Side-chain changes at the interface between an antibody Fv and CyaY

The starting design is a 228-residue antibody Fv that sits against CyaY, an iron-sulfur cluster assembly protein from Albidiferax ferrireducens, mainly through its heavy-chain loops. All structures and outcomes described here are computed predictions, and none comes from experiment.

Target sequence: MNDLEFMDRAENLLKAVETSCDRINDQTLADIDSQRVGSMVTLVFSNKSQIVINLQKPLHEIWLAAKSGGYHYKFDNKQWLDTKGQGEFFANLSRCASEQAGCPLVLNS

Starting design, numbered sequentially along each chain: VH: QVQLVQSGAEVKKPGASVKVSCKAFGYIPTSAKFHWVRQAPGQGLEWVGWIRLSNGKTKYAQKFQGRVTMTRDTSISTAYMELSRLRSDDTAVYYCARFFVSDGSKPKDVWGQGTMVTVSS VL: DIQMTQSPSSVSASVGDRVTIACRASQDIQGLVNWYQQRPGKAPQLLIYATSYLASGVPSRFSGSGSGTDFTLTINSLQPEDFATYYCQQHYSFPLTFGGGTKLEIK

Backbone model:
Amino acid sequence: MNDLEFMDRAENLLKAVETSCDRINDQTLADIDSQRVGSMVTLVFSNKSQIVINLQKPLHEIWLAAKSGGYHYKFDNKQWLDTKGQGEFFANLSRCASEQAGCPLVLNS
Amino acid sequence: QVQLVQSGAEVKKPGASVKVSCKAFGYIPTSAKFHWVRQAPGQGLEWVGWIRLSNGKTKYAQKFQGRVTMTRDTSISTAYMELSRLRSDDTAVYYCARFFVSDGSKPKDVWGQGTMVTVSS
Amino acid sequence: DIQMTQSPSSVSASVGDRVTIACRASQDIQGLVNWYQQRPGKAPQLLIYATSYLASGVPSRFSGSGSGTDFTLTINSLQPEDFATYYCQQHYSFPLTFGGGTKLEIK
């Protein structure tokens, strides 16, 4: 995967995160602030805890920093998978967001 | 701490309109929805709708569609609910609320004190 | 709209009793049910969220259970301050809908 393809796929991932937050805010009791600065999205929860999602262009990785820890993802031609084999990006993001929001949430592509 | 303070009691005649305010104090996320719930005397709770303070987006229960208008003034962190063409069965306490406000690891709600609206001839 | 049918409409009980309140949804709501306590003249307060989890500051004598369409609030060892009306509420979809309420009276 070249840099242009990485940046395009990573941008689609960040947009999907933002869209998922909008849907959650419209359809559930949760209120999640999503804030975009360049290639970084920050989710802010009602308890002021955060999830930060950013790009690591030299590595072609997506990095997720949540209260539970830091996670790194690479694209495998279908989806973004944890570099240590700990699952798919949106499944892990949903788990982290649910913990920090205090209710079950689903973010997806 | 988040607090919601509502406008005072109102007495109205059938056919009039009422506008209730809800001023928020404390931390308010930009995504925050302010919900309106009413309770007729001796009756249960009925959801009216919500407004998002930051952008004015609304969702109303179908029962109130066409009679309710929710607005906000972000400069004073205030949400409003206006109900038109009032009937005697609109007599109720009207609450504003924020649901699922996290308090550390556990959620809680924040409710305003309620605004009694009495509709009588 | 999702209908929430709550029973009983009232209960009279003594301090120390165990009280159970039932709520039935008109469809599967995937456990997205809250329980509220409302004291006379006050706004409702969240007791239970997501079927069984205690909200902030709620004593452990309160518990919730259920699945699918059938949900229960239980108060163990009833206390004088538990005199109130209790409501279930689904938040699976808007509009939010509440049960009709259960008035708990202490003998």
């Amino acid at each position: 995967m070249n840099d242009l393809e990485f940046m395009d796929r990573a941008e689609n991932l960040l947009k999907a995160v933002e869209t998922s937050c909008d849907r959650i805010n419209d359809q559930t009791l949760a209120d999640i602030d999503s804030q975009r600065v360049g290639s970084m999205v920050t989710l802010v929860f009602s308890n002021k805890s955060q999830i930060v999602i950013n790009l690591q262009k030299p590595l072609h990785e997506i990095w997720l920093a949540a209260k539970s820890g830091g996670y790194h993802y690479k694209f495998d031609n279908k989806q973004w998978l944890d570099t240590k084999g700990q699952g798919e990006f949106f499944a892990n993001l949903s788990r982290c967001a649910s913990e920090q929001a205090g209710c079950p949430l689903v973010l997806n592509s | 701490q988040v607090q919601l303070v509502q406008s005072g009691a109102e007495v109205k005649k059938p056919g009039a309109s009422v506008k209730v305010s809800c001023k928020a104090f404390g931390y308010i996320p930009t995504s925050a929805k302010f919900h309106w719930v009413r309770q007729a005397p001796g009756q249960g709770l009925e959801w009216v709708g919500w407004i998002r303070l930051s952008n004015g987006k609304t969702k109303y229960a179908q029962k109130f569609q066409g009679r309710v208008t929710m607005t906000r003034d972000t400069s004073i962190s205030t949400a409003y609910m206006e109900l038109s063409r009032l009937r005697s069965d609109d007599t109720a306490v009207y609450y504003c609320a924020r649901f699922f406000v996290s308090d550390g690891s556990k959620p809680k709600d924040v409710w305003g004190q309620g605004t009694m609206v009495t509709v009588s001839s | 709209d999702i209908q929430m049918t709550q029973s009983p409409s009232s209960v009279s009980a003594s301090v120390g009793d165990r009280v159970t309140i039932a709520c039935r949804a008109s469809q599967d709501i995937q456990g997205l049910v809250n329980w509220y306590q409302q004291r006379p003249g006050k706004a409702p307060q969240l007791l239970i969220y997501a079927t069984s989890y205690l909200a902030s500051g709620v004593p452990s004598r309160f518990s919730g259970s259920g699945s699918g369409t059938d949900f229960t609030l239980t108060i163990n060892s009833l206390q004088p301050e538990d005199f109130a009306t209790y409501y279930c509420q689904q938040h699976y979809s808007f509009p939010l809908t509440f049960g009709g309420g259960t008035k708990l009276e202490i003998k």

Heavy-chain K33 and R98 form salt bridges with target D31, and heavy-chain R52 and K57 do the same with target D26. Heavy-chain T30 and S31 hydrogen-bond to target D33. Between the acidic sites, target L29 rests against heavy-chain F99 and F100 and light-chain H91 and L96. Each trial modifies the template, meaning the best design so far, which is initially this one.

Trial 1. Heavy-chain Y27D, T30F and G104L leave predicted binding essentially unchanged. The aspartate adds a salt bridge to target K48, but the phenylalanine loses threonine's side-chain hydrogen bond to target D33, and the leucine trades a backbone hydrogen bond to target N47 for packing. Gains and losses may cancel, and the template stays.

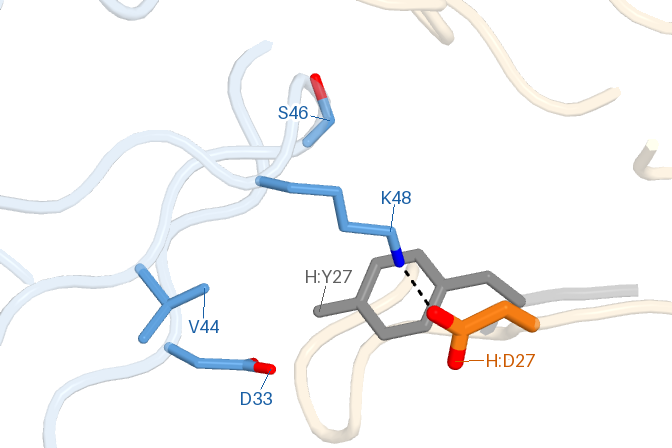
Heavy-chain Y27D near target S46 and K48, with the old side chain gray, the new one orange and target residues blue. Each close-up shows one of several predicted models, with close polar atoms joined by dashes; the description keeps to bonds found in a majority of the models.

Trial 2. With heavy-chain T30K, F99P and F100G and light-chain Q30S, the design ranks slightly worse. Proline still meets target L29, but glycine gives up the ring's packing against target L29 and C103, making a backbone hydrogen bond to target S46 instead. Lysine keeps only the backbone bond to target D33, and serine merely grazes target P104. Lost nonpolar contact is one plausible cost.

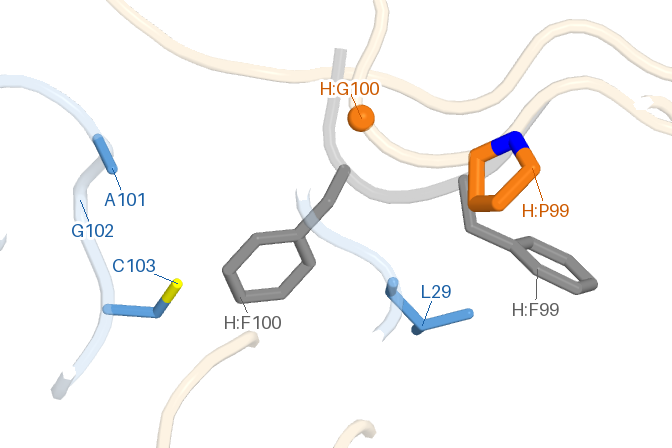
Heavy-chain F100G and F99P beside target L29 and C103.

Trial 3. Heavy-chain T30R, F99P and S102K with light-chain T51A make predicted affinity far lower. The three original heavy-chain residues contact target D33, L29 and N47, respectively, while the light-chain threonine has no stable contact. The variant cannot be placed reliably on the target, so the cause remains unresolved.

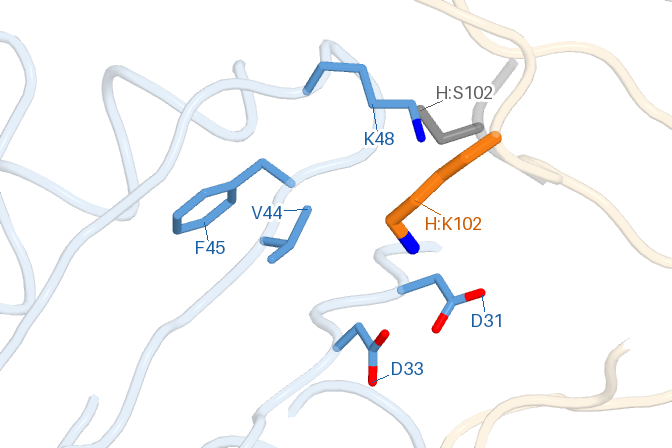
Heavy-chain S102K with target D31, D33 and K48, the old binder laid onto the new pose.

Trial 4. Combining heavy-chain P29F, S31R and A32Y with light-chain F94N greatly reduces predicted binding. In the template, heavy-chain S31 hydrogen-bonds to target I32 and D33, and light-chain F94 lies against target Q27 and T28. Three bulkier residues might crowd CDR-H1, but the new pose is too uncertain to show this.

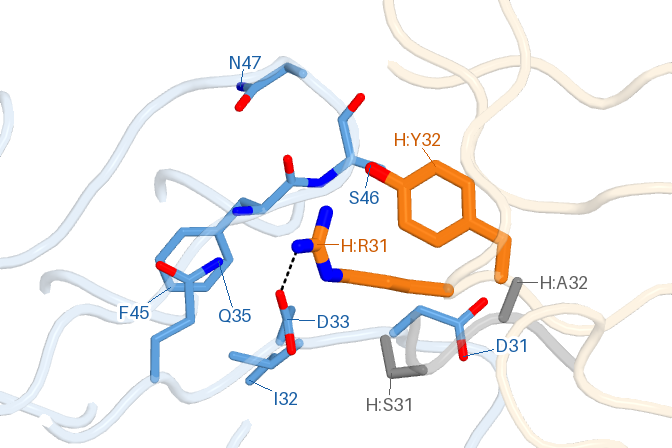
Heavy-chain S31R and A32Y with target D31, I32 and D33.

Trial 5. Heavy-chain F100I improves predicted binding and enters the template. Isoleucine retains the packing against target L29 and C103, while target S46 gains contacts with heavy-chain Y27 and P29 and a hydrogen bond with the backbone of heavy-chain S102. The smaller, still hydrophobic side chain may let both loops settle closer to that part of the target.

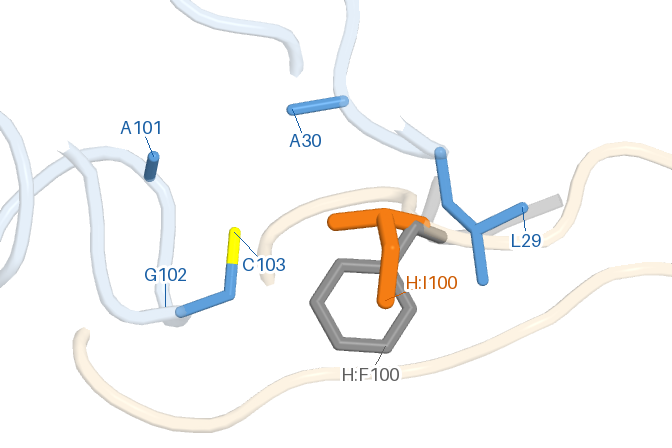
Heavy-chain F100I beside target L29, A30 and C103.

Trial 6. After heavy-chain S102T, the design ranks about the same, and the change is not kept. Threonine preserves the hydroxyl, the packing against target N47 and A101, and the hydrogen bond to the latter's backbone. It exchanges a bond to target Q100 for an extra one to target S46, apparently an even trade.

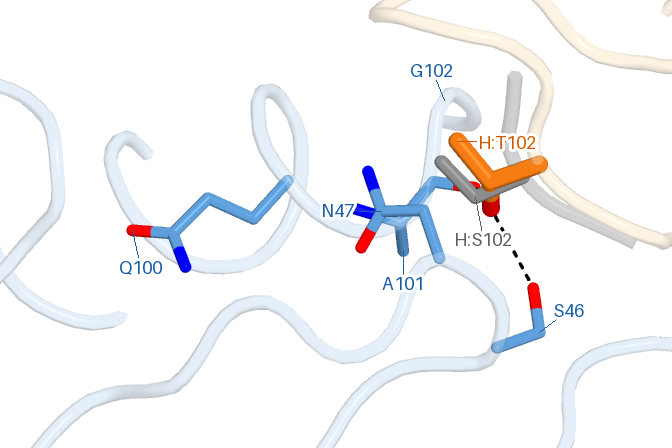
Heavy-chain S102T among target S46, N47, Q100 and A101.

Trial 7. Heavy-chain T30K and S102I with light-chain Q30S weaken the modelled interaction. Isoleucine packs where serine did but has no hydroxyl to bond with the backbone of target Q100 and A101. Lysine loses the side-chain bond to target D33, and the light-chain position has no steady contact either way. Either polar loss could contribute.

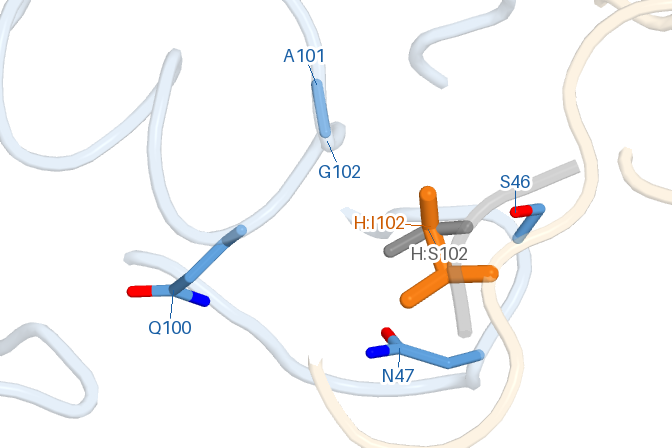
Heavy-chain S102I near target N47, Q100 and A101.

Trial 8. Heavy-chain R52H and F99M, together with light-chain Q89W and L96W, lower predicted affinity. Methionine and both tryptophans lie against target L29, and light-chain W96 also reaches target Q27 and T28. Histidine, shorter than arginine and mostly neutral, loses the salt bridge to target D26 and the hydrogen bond to the backbone of target N25. The added bulk may fail to compensate, or may itself fit poorly.

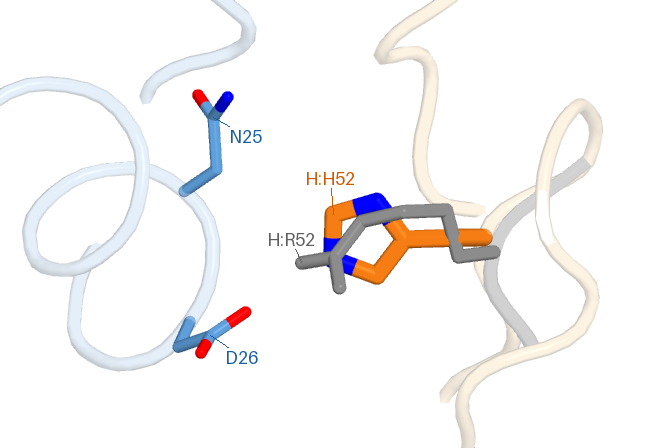
Heavy-chain R52H facing target N25 and D26.

Trial 9. Heavy-chain P107N makes no appreciable difference to predicted binding, so proline stays. Proline rests against target G102, whereas asparagine only brushes it and target A101. Contacts elsewhere shift in both directions: light-chain L32 gains packing with target P104, while heavy-chain Y27 and P29 lose theirs with target S46.

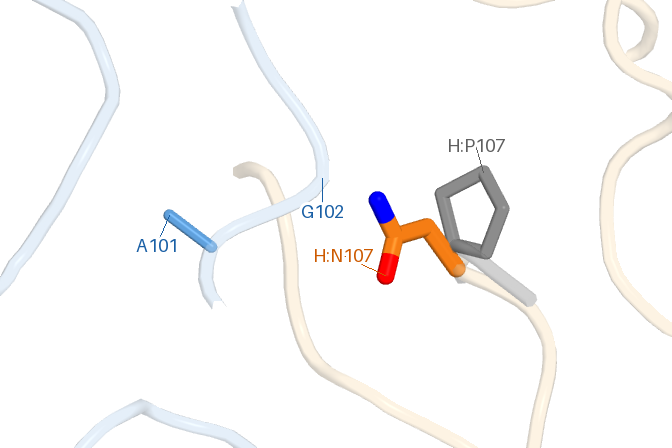
Heavy-chain P107N near target A101 and G102, the old binder laid onto the new pose.

Trial 10. With heavy-chain K33H, R98N and F99A, the design ranks far worse. The changes remove both positive partners of target D31 and a ring that covers target L29. The original lysine also hydrogen-bonds to the backbone of target N25, T28 and A30. Dismantling this network is a likely cause, although no dependable pose emerges and no single change can be blamed.

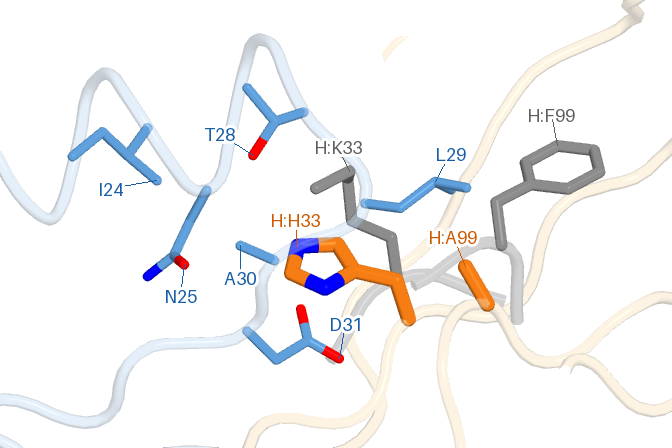
Heavy-chain K33H and F99A with target N25, L29 and D31.

Trial 11. Heavy-chain S105H leaves the modelled interaction about as strong as before and is set aside. Serine lies just within reach of target E99 and G102, and histidine has similarly faint contact with target K67. The position seems too peripheral for this exchange to matter.

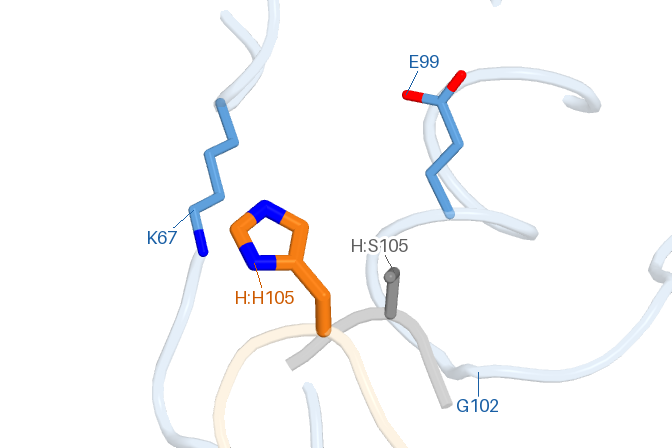
Heavy-chain S105H near target K67, E99 and G102.

Trial 12. Heavy-chain P29L, T30R and S105N raise predicted affinity, and all three join the template. Where proline packs only against target S46, leucine spans target D31, D33, V44, F45 and S46. Arginine retains the backbone bond to target D33 but loses threonine's side-chain bond, and asparagine remains marginal. Leucine's broader packing is the most visible explanation, though this trial does not isolate it.

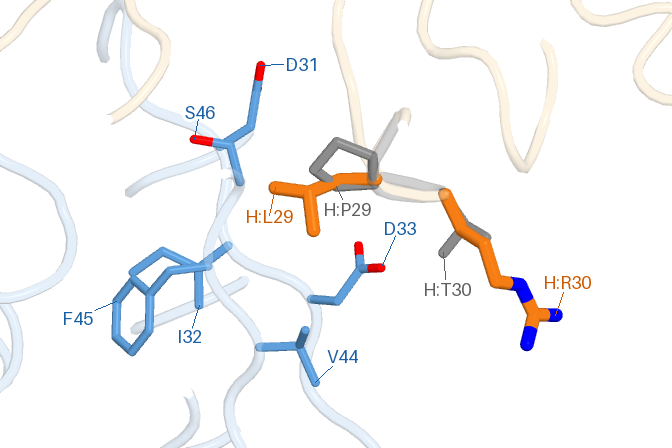
Heavy-chain P29L and T30R beside target D31, D33, V44, F45 and S46.

Trial 13. Heavy-chain S102I, now made alone, reduces predicted binding. Packing against target N47 and A101 persists, but the side-chain hydrogen bonds to target S46 and the backbone of target A101 disappear. Since threonine, which is also branched, is tolerated in trial 6, the missing hydroxyl is the probable cause.

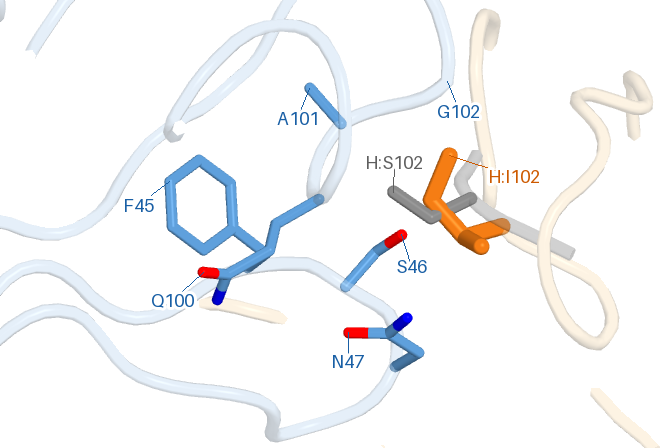
Heavy-chain S102I among target S46, N47 and A101.

Trial 14. Under heavy-chain H35I and light-chain Y53A and F94K, the modelled interaction gets much weaker. Alanine loses tyrosine's contact with target P104, and lysine replaces packing against target Q27 with a hydrogen bond to the backbone of target D26. The heavy-chain position only skims target L29 before and after. Losing aromatic surface may matter, but these modest contact differences do not fully explain so large a drop.

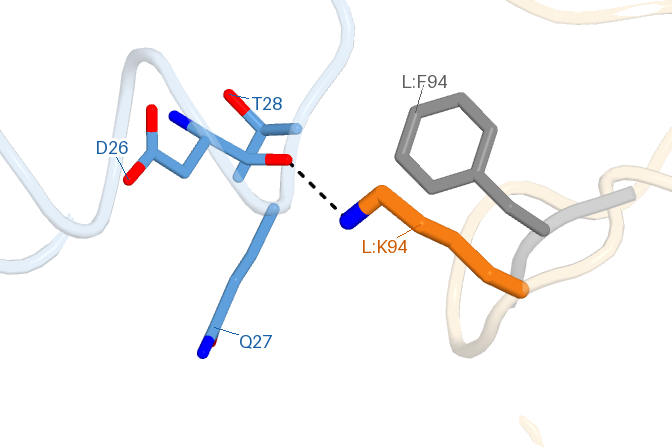
Light-chain F94K beside target D26, Q27 and T28.

Trial 15. Heavy-chain L53F ranks about level with the template and is not adopted. Neither side chain engages the target consistently, so the larger ring presumably has little to offer. A few contacts lapse elsewhere, including that of light-chain Y53 with target P104, without evident cost.

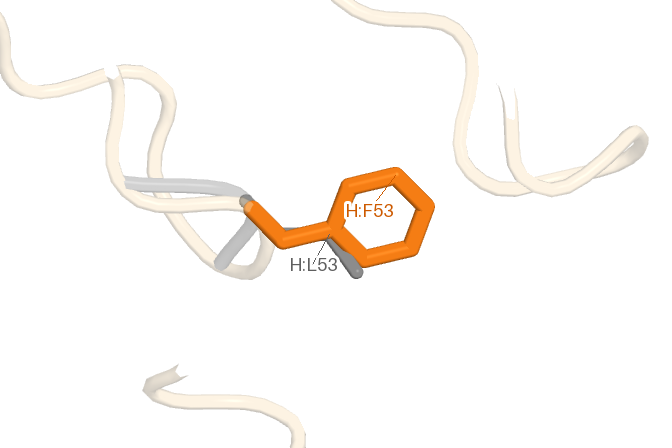
Heavy-chain L53F, with no target residue close enough to be drawn.

Trial 16. With heavy-chain F99V, predicted affinity holds roughly steady, and the template is retained. The shorter valine scarcely reaches target L29, and heavy-chain I100 loses its packing against target L29 and C103. A new hydrogen bond between the backbone of heavy-chain V101 and target S46 suggests a compensating adjustment of CDR-H3.

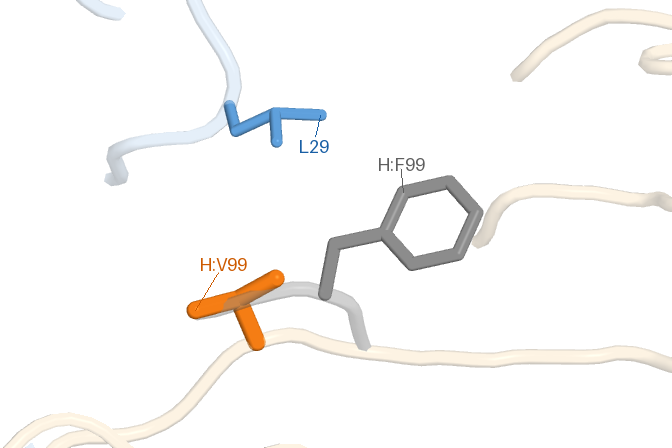
Heavy-chain F99V next to target L29.

Trial 17. Heavy-chain A32T, R52K and P107T give a design that ranks worse. Lysine keeps the salt bridge to target D26 but loses arginine's packing and hydrogen bond with target N25. Both threonines make much the same contacts as their predecessors, while heavy-chain R98 loses its salt bridge to target D31. As in trial 8, arginine's broad guanidinium group may be missed, though other changes are again involved.

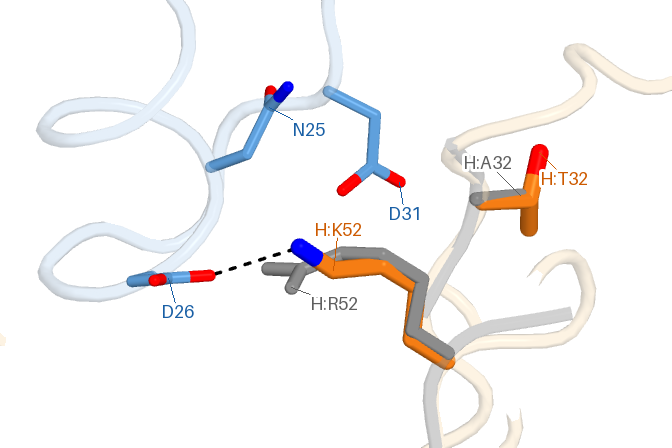
Heavy-chain R52K and A32T with target N25, D26 and D31.

Trial 18. Heavy-chain L29P, I100F and N105S, which restore three starting residues, reduce predicted binding. Proline abandons leucine's broad footprint and only grazes target D33 and S46. Phenylalanine keeps isoleucine's partners and the restored serine has no stable contact, but heavy-chain S102 loses its hydrogen bonds to target S46. This supports the reading of trials 5 and 12, and shows that heavy-chain T30R alone cannot match the template.

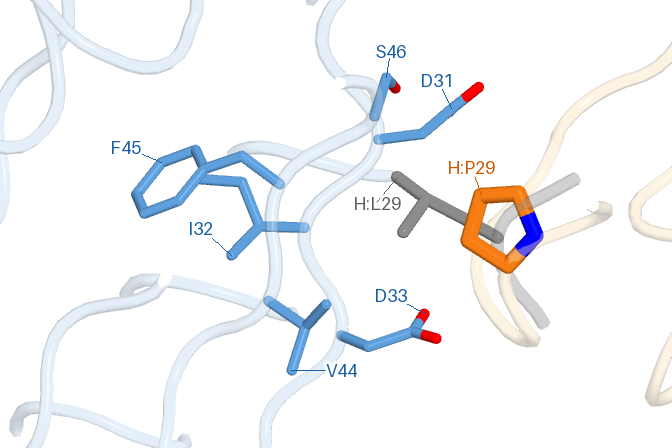
Heavy-chain L29P near target D33, V44, F45 and S46.

Trial 19. Heavy-chain N55D, F99V and G104S with light-chain Y53S slightly improve predicted binding, and all four are kept. Valine packs against target L29, while the other new residues make no steady contact, and the tyrosine's packing with target P104 is lost. Heavy-chain I100 moves from target L29 and C103 to target S46, and heavy-chain V101 engages target S46 and N47. This shift may help, but the valine change alone is neutral in trial 16, so the small gain has no clear source.

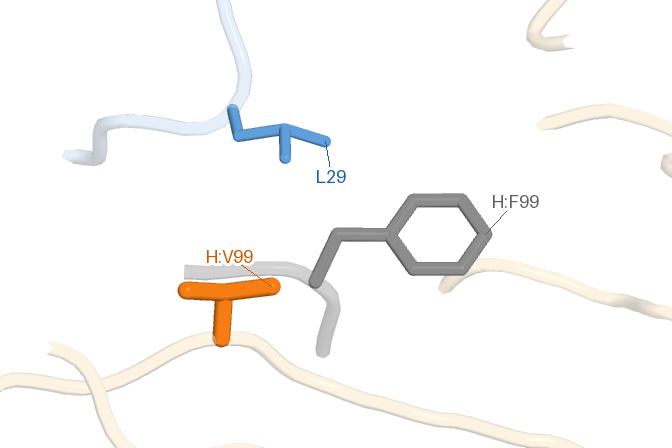
Heavy-chain F99V alongside target L29.

The design from trial 19 is the best overall, ranking far better than the start, with a confidently predicted interface. It carries heavy-chain P29L, T30R, N55D, F99V, F100I, G104S and S105N, and light-chain Y53S.

Final design: VH: QVQLVQSGAEVKKPGASVKVSCKAFGYILRSAKFHWVRQAPGQGLEWVGWIRLSDGKTKYAQKFQGRVTMTRDTSISTAYMELSRLRSDDTAVYYCARVIVSDSNKPKDVWGQGTMVTVSS VL: DIQMTQSPSSVSASVGDRVTIACRASQDIQGLVNWYQQRPGKAPQLLIYATSSLASGVPSRFSGSGSGTDFTLTINSLQPEDFATYYCQQHYSFPLTFGGGTKLEIK

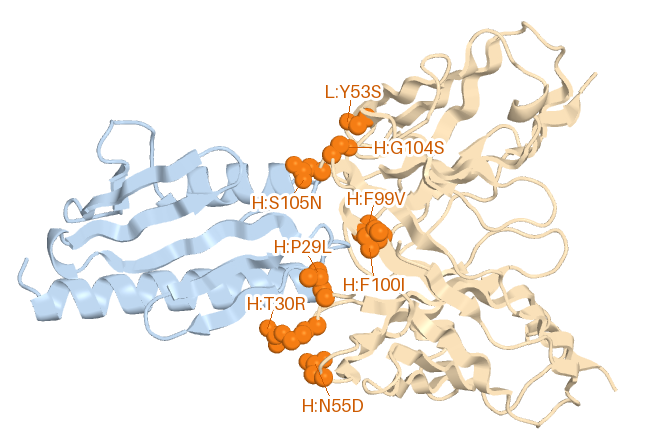
The whole final complex, with the target pale blue, the binder pale orange and side chains that differ from the start as orange spheres.

Against this target, the predictions favor positive side chains facing the acidic residues: heavy-chain K33 and R98 at target D31, and heavy-chain R52 and K57 at target D26. In CDR-H1 they favor leucine at heavy-chain 29, reaching target V44 to S46, alongside the small, hydrogen-bonding heavy-chain S31 at target D33. In CDR-H3 they prefer isoleucine to phenylalanine at heavy-chain 100 and a small hydroxyl-bearing residue at heavy-chain 102, near target S46 and N47. Target L29 stays covered by light-chain H91 and L96 and by phenylalanine or valine at heavy-chain 99, with aromatic light-chain F94 against target Q27 and T28.

The clearest single change to avoid is heavy-chain S102I. The predictions also disfavor combinations that replace heavy-chain R52, strip the positive charges from target D31, or remove light-chain F94, although those trials cannot apportion the cost. Single substitutions at the peripheral heavy-chain positions 53, 105 and 107 offer little predicted benefit.